A stretch of beta strand and the helical surface beside it form the patch this minibinder covers. The target is a Bet v I/Major latex protein domain-containing protein from the 50 kb inversion clade of legumes.

The target sequence, possibly a single domain: MSLVGKISTEIGVHATAAKWFNLFATKLHHVQNLTDRVHGTKLHHGEDWHHNESIKHWTYTIDGKVTTCQERIESVDEANKTIIYKLFNGDIDQQFKHFKLIFQAIEKNDGGAIIKWTIEYEKVADEVDPPYGYIEYVHKCTRDIDAHLLKA

The 69-residue starting binder: MEEPYPARLRNSEYDAYVIAEPIGDGRYRYYVYIPAYGSDDEIVLIFDSYDDMKNRLEDDYGFDVERIV

Predicted structure:
């Protein structure tokens, strides 16, 4: 039907929304050390990891297959603890013409947080599945990262 | 004997599709797909325990999960 779609997931975590947001807003390069689904990341272009001009190269696993992309931060909303990433240039292009990954850390009343990941995408063709593999990927990454944040 | 999954959940607000994937040692991983009405938007939830899934779907979505069999 439509090549354009949006899927989201929400994962309950034990670390606070502030800890989660601080990791992604100021320590993005640490993620490669926190989950076995990320194999590496390199600063490809720009001055540091957290400027919207900085381009990062990522290697990770989707559905058992090593996959690559480049990434840049499109926006950071500190009040809502939301970060929008654009993913492009790599193996990801074989399935998706446009791919936006949205991170949000949402405070819970009883401690901990809800981590919401939203993917806004455009498929290259009708026969391409929605990015369910990326939902599983962010779920696994979120569980692994939470375990590390709790140890800190 | 017919497996209880995939299973359909429905209430006045949501319609959901549940798949259970075995992950060893008699345990399952649960995938819940909740399409948005009138669009291609979708919520996908993943749980590593039945109780976590049940609590989340009952508390946040109002489903009666005790009727998945």
């Amino acid at each position: 039907m439509s090549l354009v779609g949006k899927i989201s997931t929400e994962i309950g975590v034990h670390a606070t929304a502030a800890k989660w947001f601080n990791l992604f807003a100021t320590k993005l390069h640490h993620v490669q050390n926190l989950t076995d689904r990320v194999h590496g990341t390199k600063l490809h272009h720009g001055e540091d990891w957290h400027h919207n001009e900085s381009i990062k190269h990522w290697t990770y696993t989707i559905d058992g297959k090593v996959t690559t992309c480049q990434e840049r931060i499109e926006s950071v909303d500190e009040a809502n603890k939301t970060i929008i990433y654009k993913l492009f240039n790599g193996d990801i292009d074989q399935q998706f013409k446009h791919f936006k990954l949205i991170f949000q850390a949402i405070e819970k009343n009883d401690g901990g947080a809800i981590i919401k990941w939203t993917i806004e995408y455009e498929k290259v063709a009708d026969e391409v599945d929605p990015p369910y593999g990326y939902i599983e990927y962010v779920h696994k990454c979120t569980r692994d990262i939470d375990a590390h944040l709790l140890k800190a | 004997m017919e497996e209880p999954y995939p299973a359909r959940l429905r209430n006045s607000e949501y319609d959901a599709y549940v798949i259970a994937e075995p992950i060893g040692d008699g345990r399952y991983r649960y995938y819940v797909y909740i399409p948005a009405y009138g669009s291609d938007d979708e919520i996908v939830l993943i749980f590593d325990s039945y109780d976590d899934m049940k609590n989340r779907l009952e508390d946040d979505y109002g489903f009666d999960v005790e009727r998945i069999v």

Every structure and binding effect described here is computed, not measured. Each round makes one or two swaps in the template, the best design so far. Swaps are always in the binder.

Round 1. Would R to F at position 29, with D to N at position 41, help or hurt the interaction?

Result: Hurt, by prediction. Strand position 29 loses a faint contact with target E136. In a loop, N41 still rests against target K6 but trades the salt bridge to it for a hydrogen bond to target S8. Contacts gained along the binder's strand 4 apparently don't compensate.

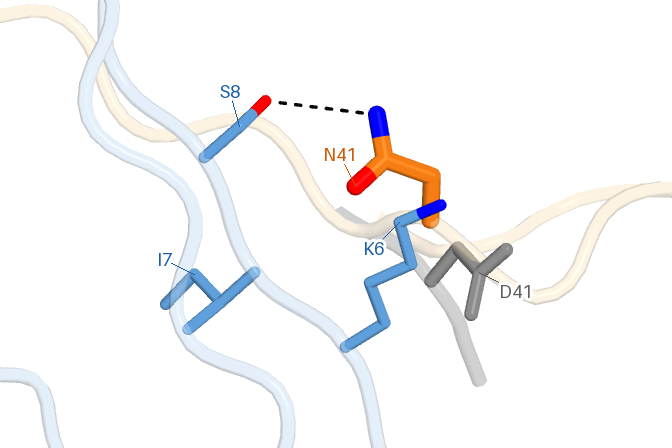
D to N at position 41 beside target K6, I7 and S8, with the old side chain gray, the new one orange and target residues blue. These views use one predicted model apiece and draw its polar contacts as dashes; only those that persist from model to model count as bonds in the text.

Round 2. Is D to G at position 48, plus Y to W at position 61, worth pursuing?

Result: No, it is predicted to bind worse. Loop position 48 stops grazing target H139 and R143, while either ring at helix position 61 only brushes target E10. Such faint contacts explain little.

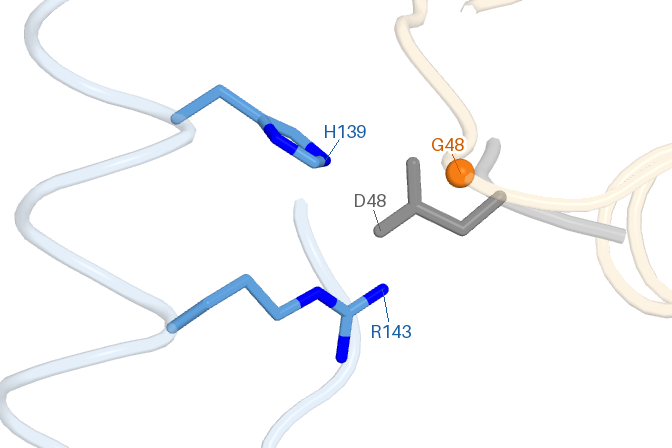
D to G at position 48 near target H139 and R143.

Round 3. Do V to S at position 44 and I to N at position 46 tend to improve or spoil binding?

Result: They spoil predicted binding badly. In the template, these strand 4 residues lie against the target's helical surface, V44 on Y132 and I135, and I46 on I135, E136 and H139. The variant cannot be placed reliably, plausibly because small polar groups cover that surface poorly.

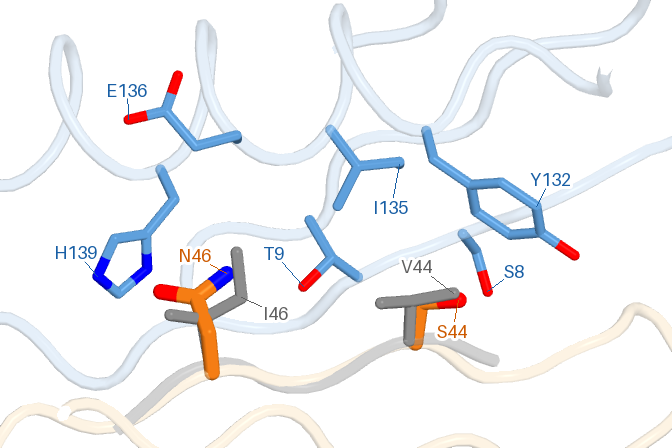
V to S at position 44 and I to N at position 46, laid onto the template's pose, near target Y132, I135, E136 and H139.

Round 4. Would L to A at position 45 and I to V at position 46 help or hurt?

Result: Hurt, severely, in the prediction. Binder L45 only skims target T9 and E10, while I46 sits against the helical surface. Trimming both leaves no convincing binding arrangement, suggesting that size matters along with hydrophobicity.

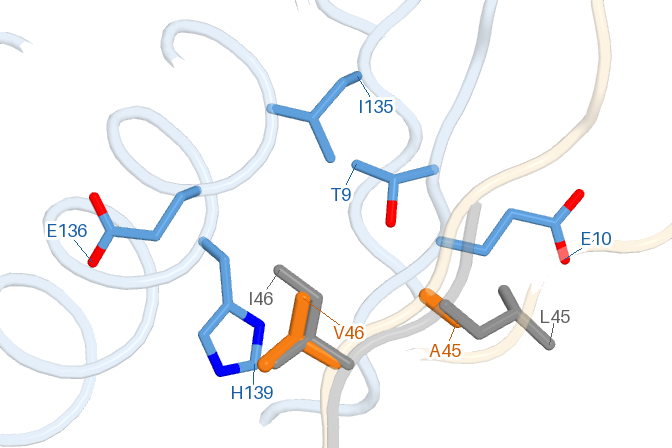
L to A at position 45 and I to V at position 46, laid onto the template's pose, near target T9, E10, I135, E136 and H139.

Round 5. Is E to D at position 42 worth pursuing?

Result: No, it is expected to bind worse. On strand 4, E42 pairs its backbone with target K6 and S8, and both leans on and hydrogen-bonds to target Y132. D42 keeps only the S8 pairing, and binder Y33 also leaves Y132. With the charge unchanged, shorter reach is the likely cause.

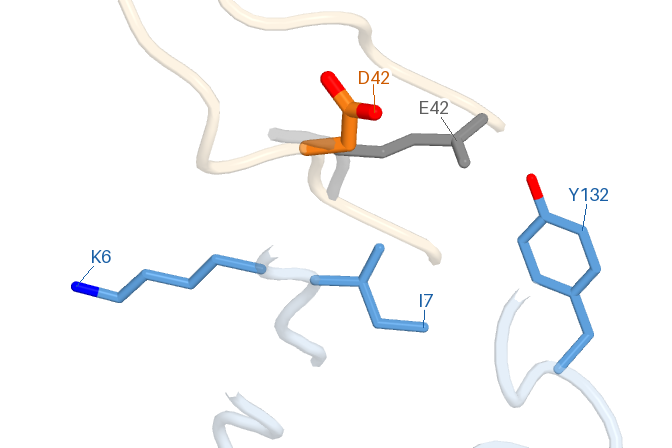
E to D at position 42 beside target K6, I7 and Y132.

Round 6. Do E to L at position 42 and I to T at position 43 improve or spoil binding?

Result: They improve predicted binding, and both enter the template. L42 keeps the backbone pairing and nestles against target I7 and Y132, while position 43 still only grazes target S8. Binder V44 also reaches I7, and I46 gains a backbone hydrogen bond to target H139. Leucine may suit these nonpolar neighbors better than a charge does, though neither swap is tested alone.

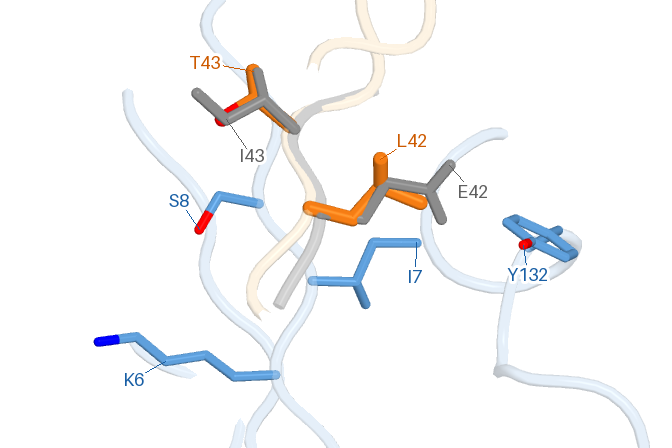
E to L at position 42 and I to T at position 43 beside target K6, I7, S8 and Y132.

Round 7. Would R to I at position 29 help or hurt?

Result: Neither, really, as modelled. Neither side chain holds a lasting contact with the target, and the template keeps R29.

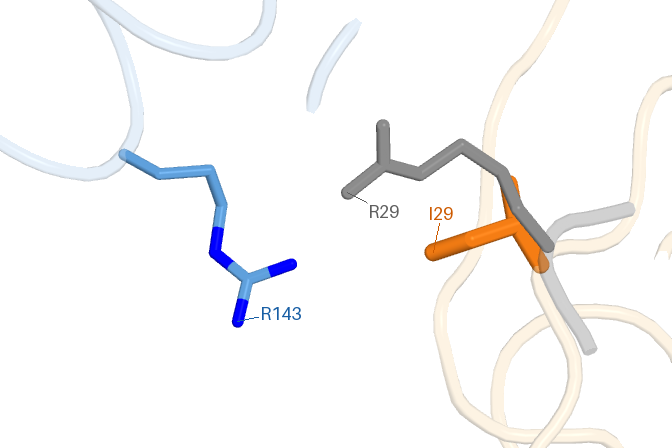
R to I at position 29, shown with target R143.

Round 8. Is L to F at position 42, with I to Y at position 46, worth pursuing?

Result: No, predicted binding is far worse. The template fits L42 against target I7 and Y132, and I46 against target E136 and H139. With two rings substituted, no dependable complex emerges, perhaps because one or both are too bulky.

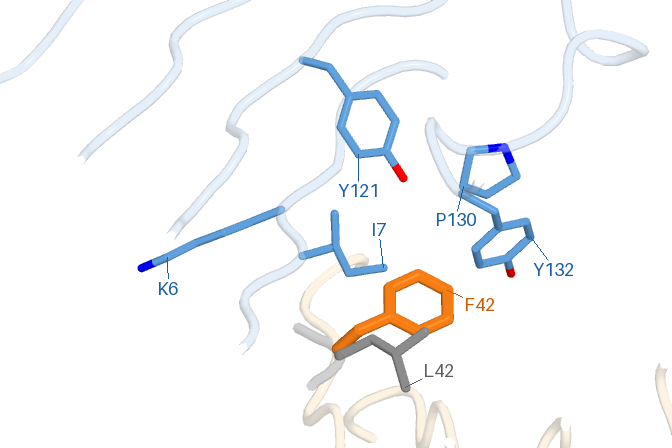
L to F at position 42 among target K6, I7, Y121, P130 and Y132.

Round 9. Does D to E at position 41 tend to improve or spoil binding?

Result: It seems to do neither in the prediction. The template's D41 now touches target K6 without a salt bridge. E41 forms one, and binder T43 gains a hydrogen bond to target S8, but these bring no clear benefit. D41 stays.

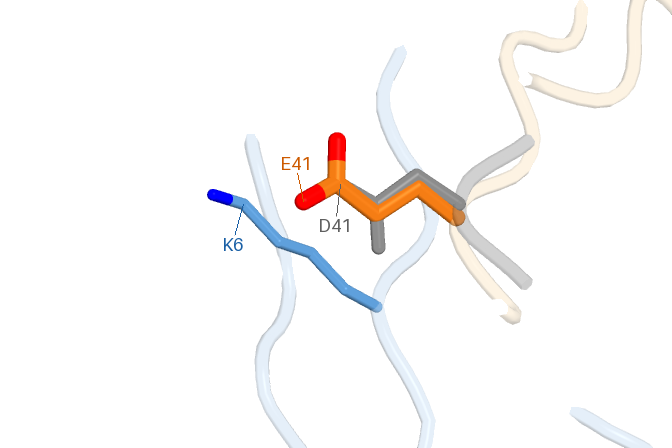
D to E at position 41 beside target K6.

Round 10. Would L to F at position 45 and D to F at position 48 help or hurt?

Result: Hurt, by a wide computed margin. In the template, L45 lies against target E10 and D48 has no stable partner. The variant's placement is too uncertain to show which ring causes trouble.

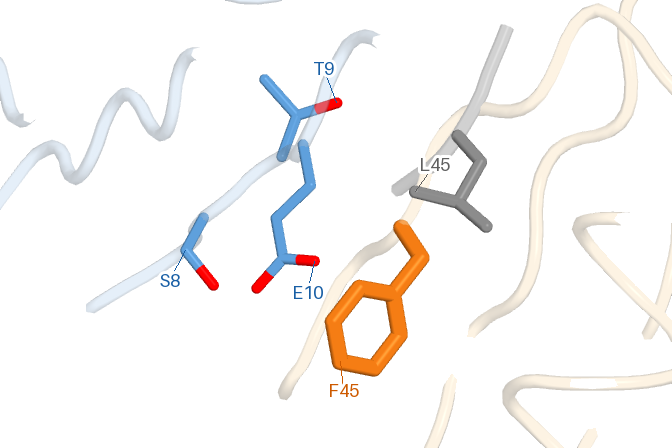
L to F at position 45 near target S8, T9 and E10.

Round 11. Is L to I at position 42, plus D to T at position 48, worth pursuing?

Result: No, it is predicted to bind much worse, with no reliable docking arrangement. Since L42 contacts target I7 and Y132 while D48 is unengaged, isoleucine's branch near the backbone is a suspect, though an unproven one.

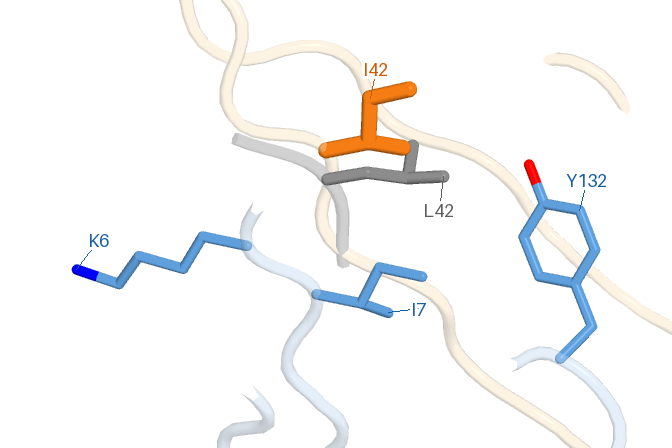
L to I at position 42 beside target K6, I7 and Y132.

Round 12. Do D to A at position 41 and L to S at position 42 improve or spoil binding?

Result: They spoil modelled binding severely. A41 touches target K6 and I7. S42 retains the backbone pairing but loses target I7 and Y132, while binder V44 leaves I7 and I46 loses its hydrogen bond to target H139. Backbone pairing alone seems insufficient.

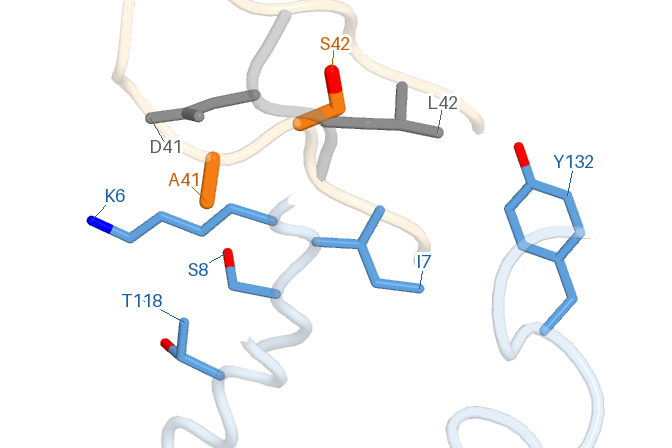
D to A at position 41 and L to S at position 42 near target K6, I7, S8, T118 and Y132.

Round 13. Would D to N at position 41, by itself, help or hurt?

Result: Hurt, according to the prediction. Both residues rest on target K6, so the contacts don't explain it. Their shapes are similar, which points to a lost attraction between acid and lysine.

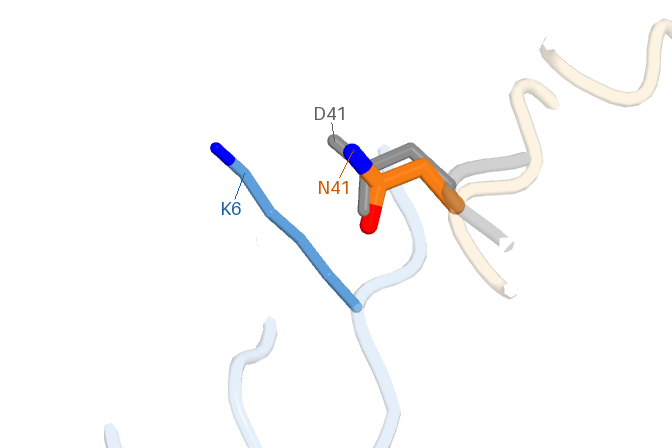
D to N at position 41 beside target K6.

Round 14. Is Y to R at position 31, with R to E at position 56, worth pursuing?

Result: No, expected binding is far worse. The template's Y31, on strand 3, lies against target E136 and hydrogen-bonds to it, while helix residue R56 forms a salt bridge with target E10. The variant has no trustworthy placement. Losing the ring, putting an acid near E10, or both could be responsible.

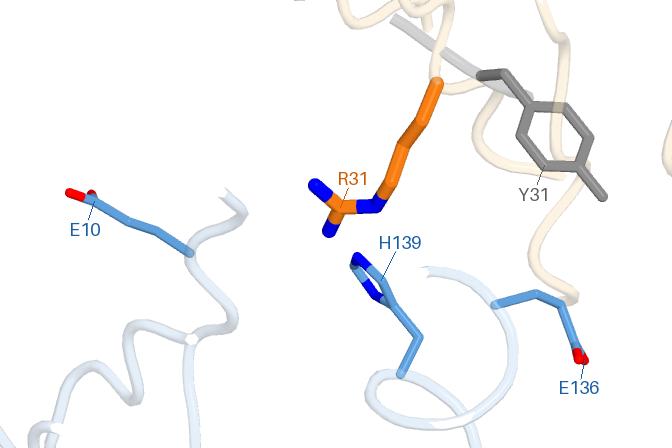
Y to R at position 31, shown with target E10, E136 and H139.

Round 15. Do Y to Q at position 31 and L to I at position 42 improve or spoil binding?

Result: They greatly weaken predicted binding. Q31 lets go of target E136, which bridges to binder R29 instead. I42 keeps target I7 and S8 but loses Y132 and the K6 pairing, and binder I46 loses its hydrogen bond to target H139. Either swap could drive the decline.

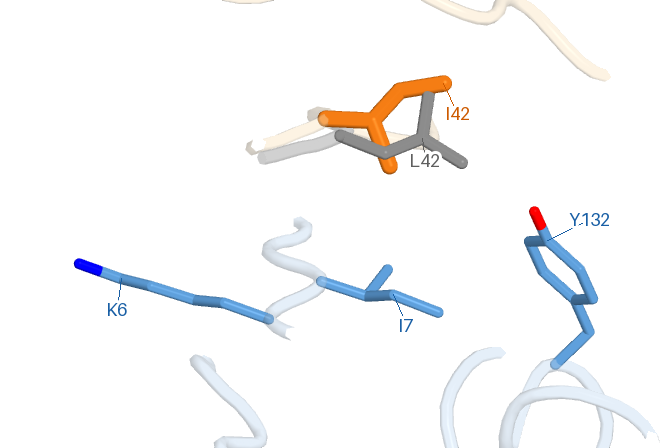
L to I at position 42 near target K6, I7 and Y132.

Round 16. Would R to A at position 29 and D to Q at position 41 help or hurt?

Result: Hurt, sharply, with no credible complex predicted. R29 has no lasting target contact in the template, and D41 touches target K6. Losing the acid may contribute, but the contacts don't explain so large a drop.

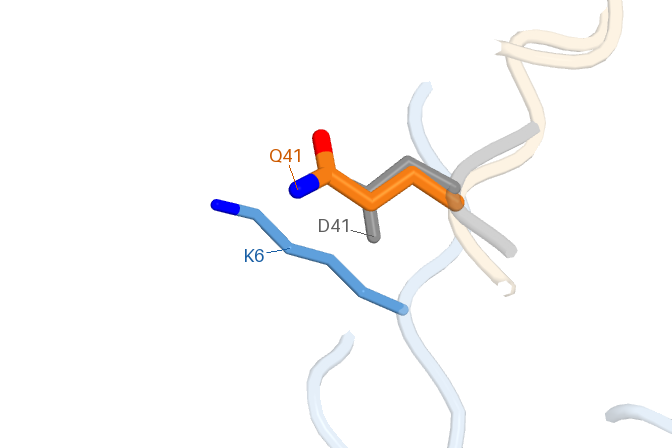
D to Q at position 41 beside target K6.

Round 17. Is M to G at position 1, plus R to F at position 56, worth pursuing?

Result: Yes, it is predicted to bind better, and both swaps join the template. Position 56 exchanges its salt bridge with target E10 for contact with target I114, while position 1 stays unengaged. A ring against a hydrophobic side chain is a plausible gain, although it isn't tested separately.

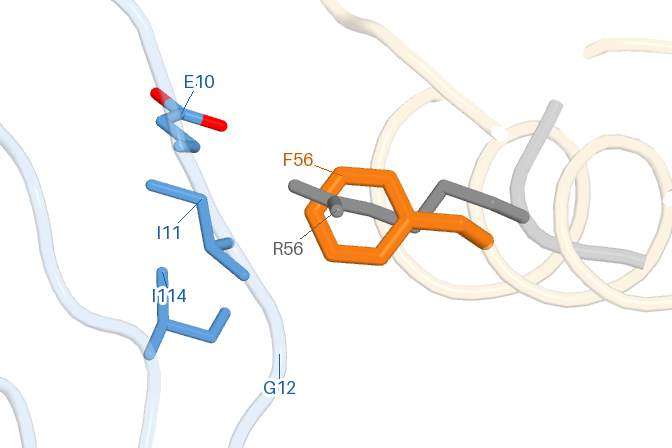
R to F at position 56 near target E10, I11, G12 and I114.

Round 18. Does E to K at position 21 tend to improve or spoil binding?

Result: It improves predicted binding and is kept. Neither residue at this strand 2 position steadily touches the target, and a salt bridge that the template has by now formed between binder D48 and target R143 disappears. The contacts don't explain the gain.

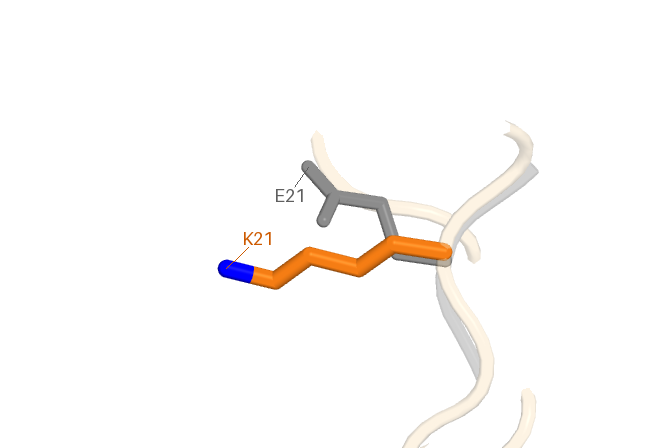
E to K at position 21, with no target residue close enough to draw.

That variant is the best overall, predicted to bind far better than the start. It carries G1, K21, L42, T43 and F56.

Its sequence: GEEPYPARLRNSEYDAYVIAKPIGDGRYRYYVYIPAYGSDDLTVLIFDSYDDMKNFLEDDYGFDVERIV

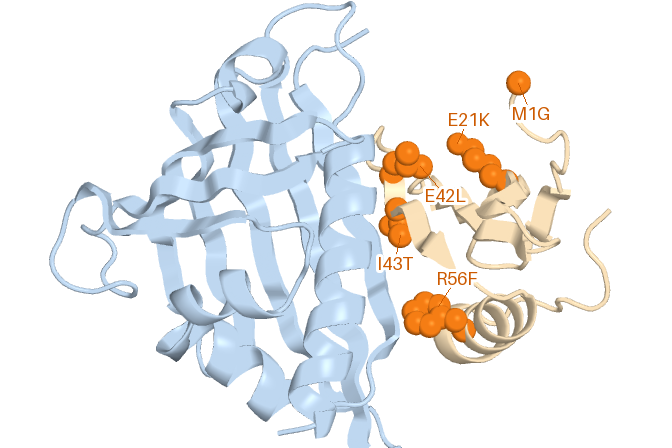
The final complex, with the target pale blue, the binder pale orange and side chains that differ from the start as orange spheres.

The predictions favor a binder whose strand 4 pairs its backbone with target K6 and S8 and presents well-fitted hydrophobic side chains: L42 against target I7 and Y132, V44 against those and I135, L45 along T9 and E10, and I46 against I135, E136 and H139. Around that strand, they favor an acid, D or E, at position 41 beside target K6. The best design also sets Y31 against target E136, F56 against E10 and I114, and Y61 against E10.

They argue against neutralizing position 41, shortening position 42 or giving it isoleucine, and replacing the strand's hydrophobic residues with smaller, polar or aromatic ones. Losing Y31 or putting an acid at position 56 also looks risky. Most of these warnings come from paired swaps, so the firmest are the two tested alone: avoid N at position 41 and D at position 42.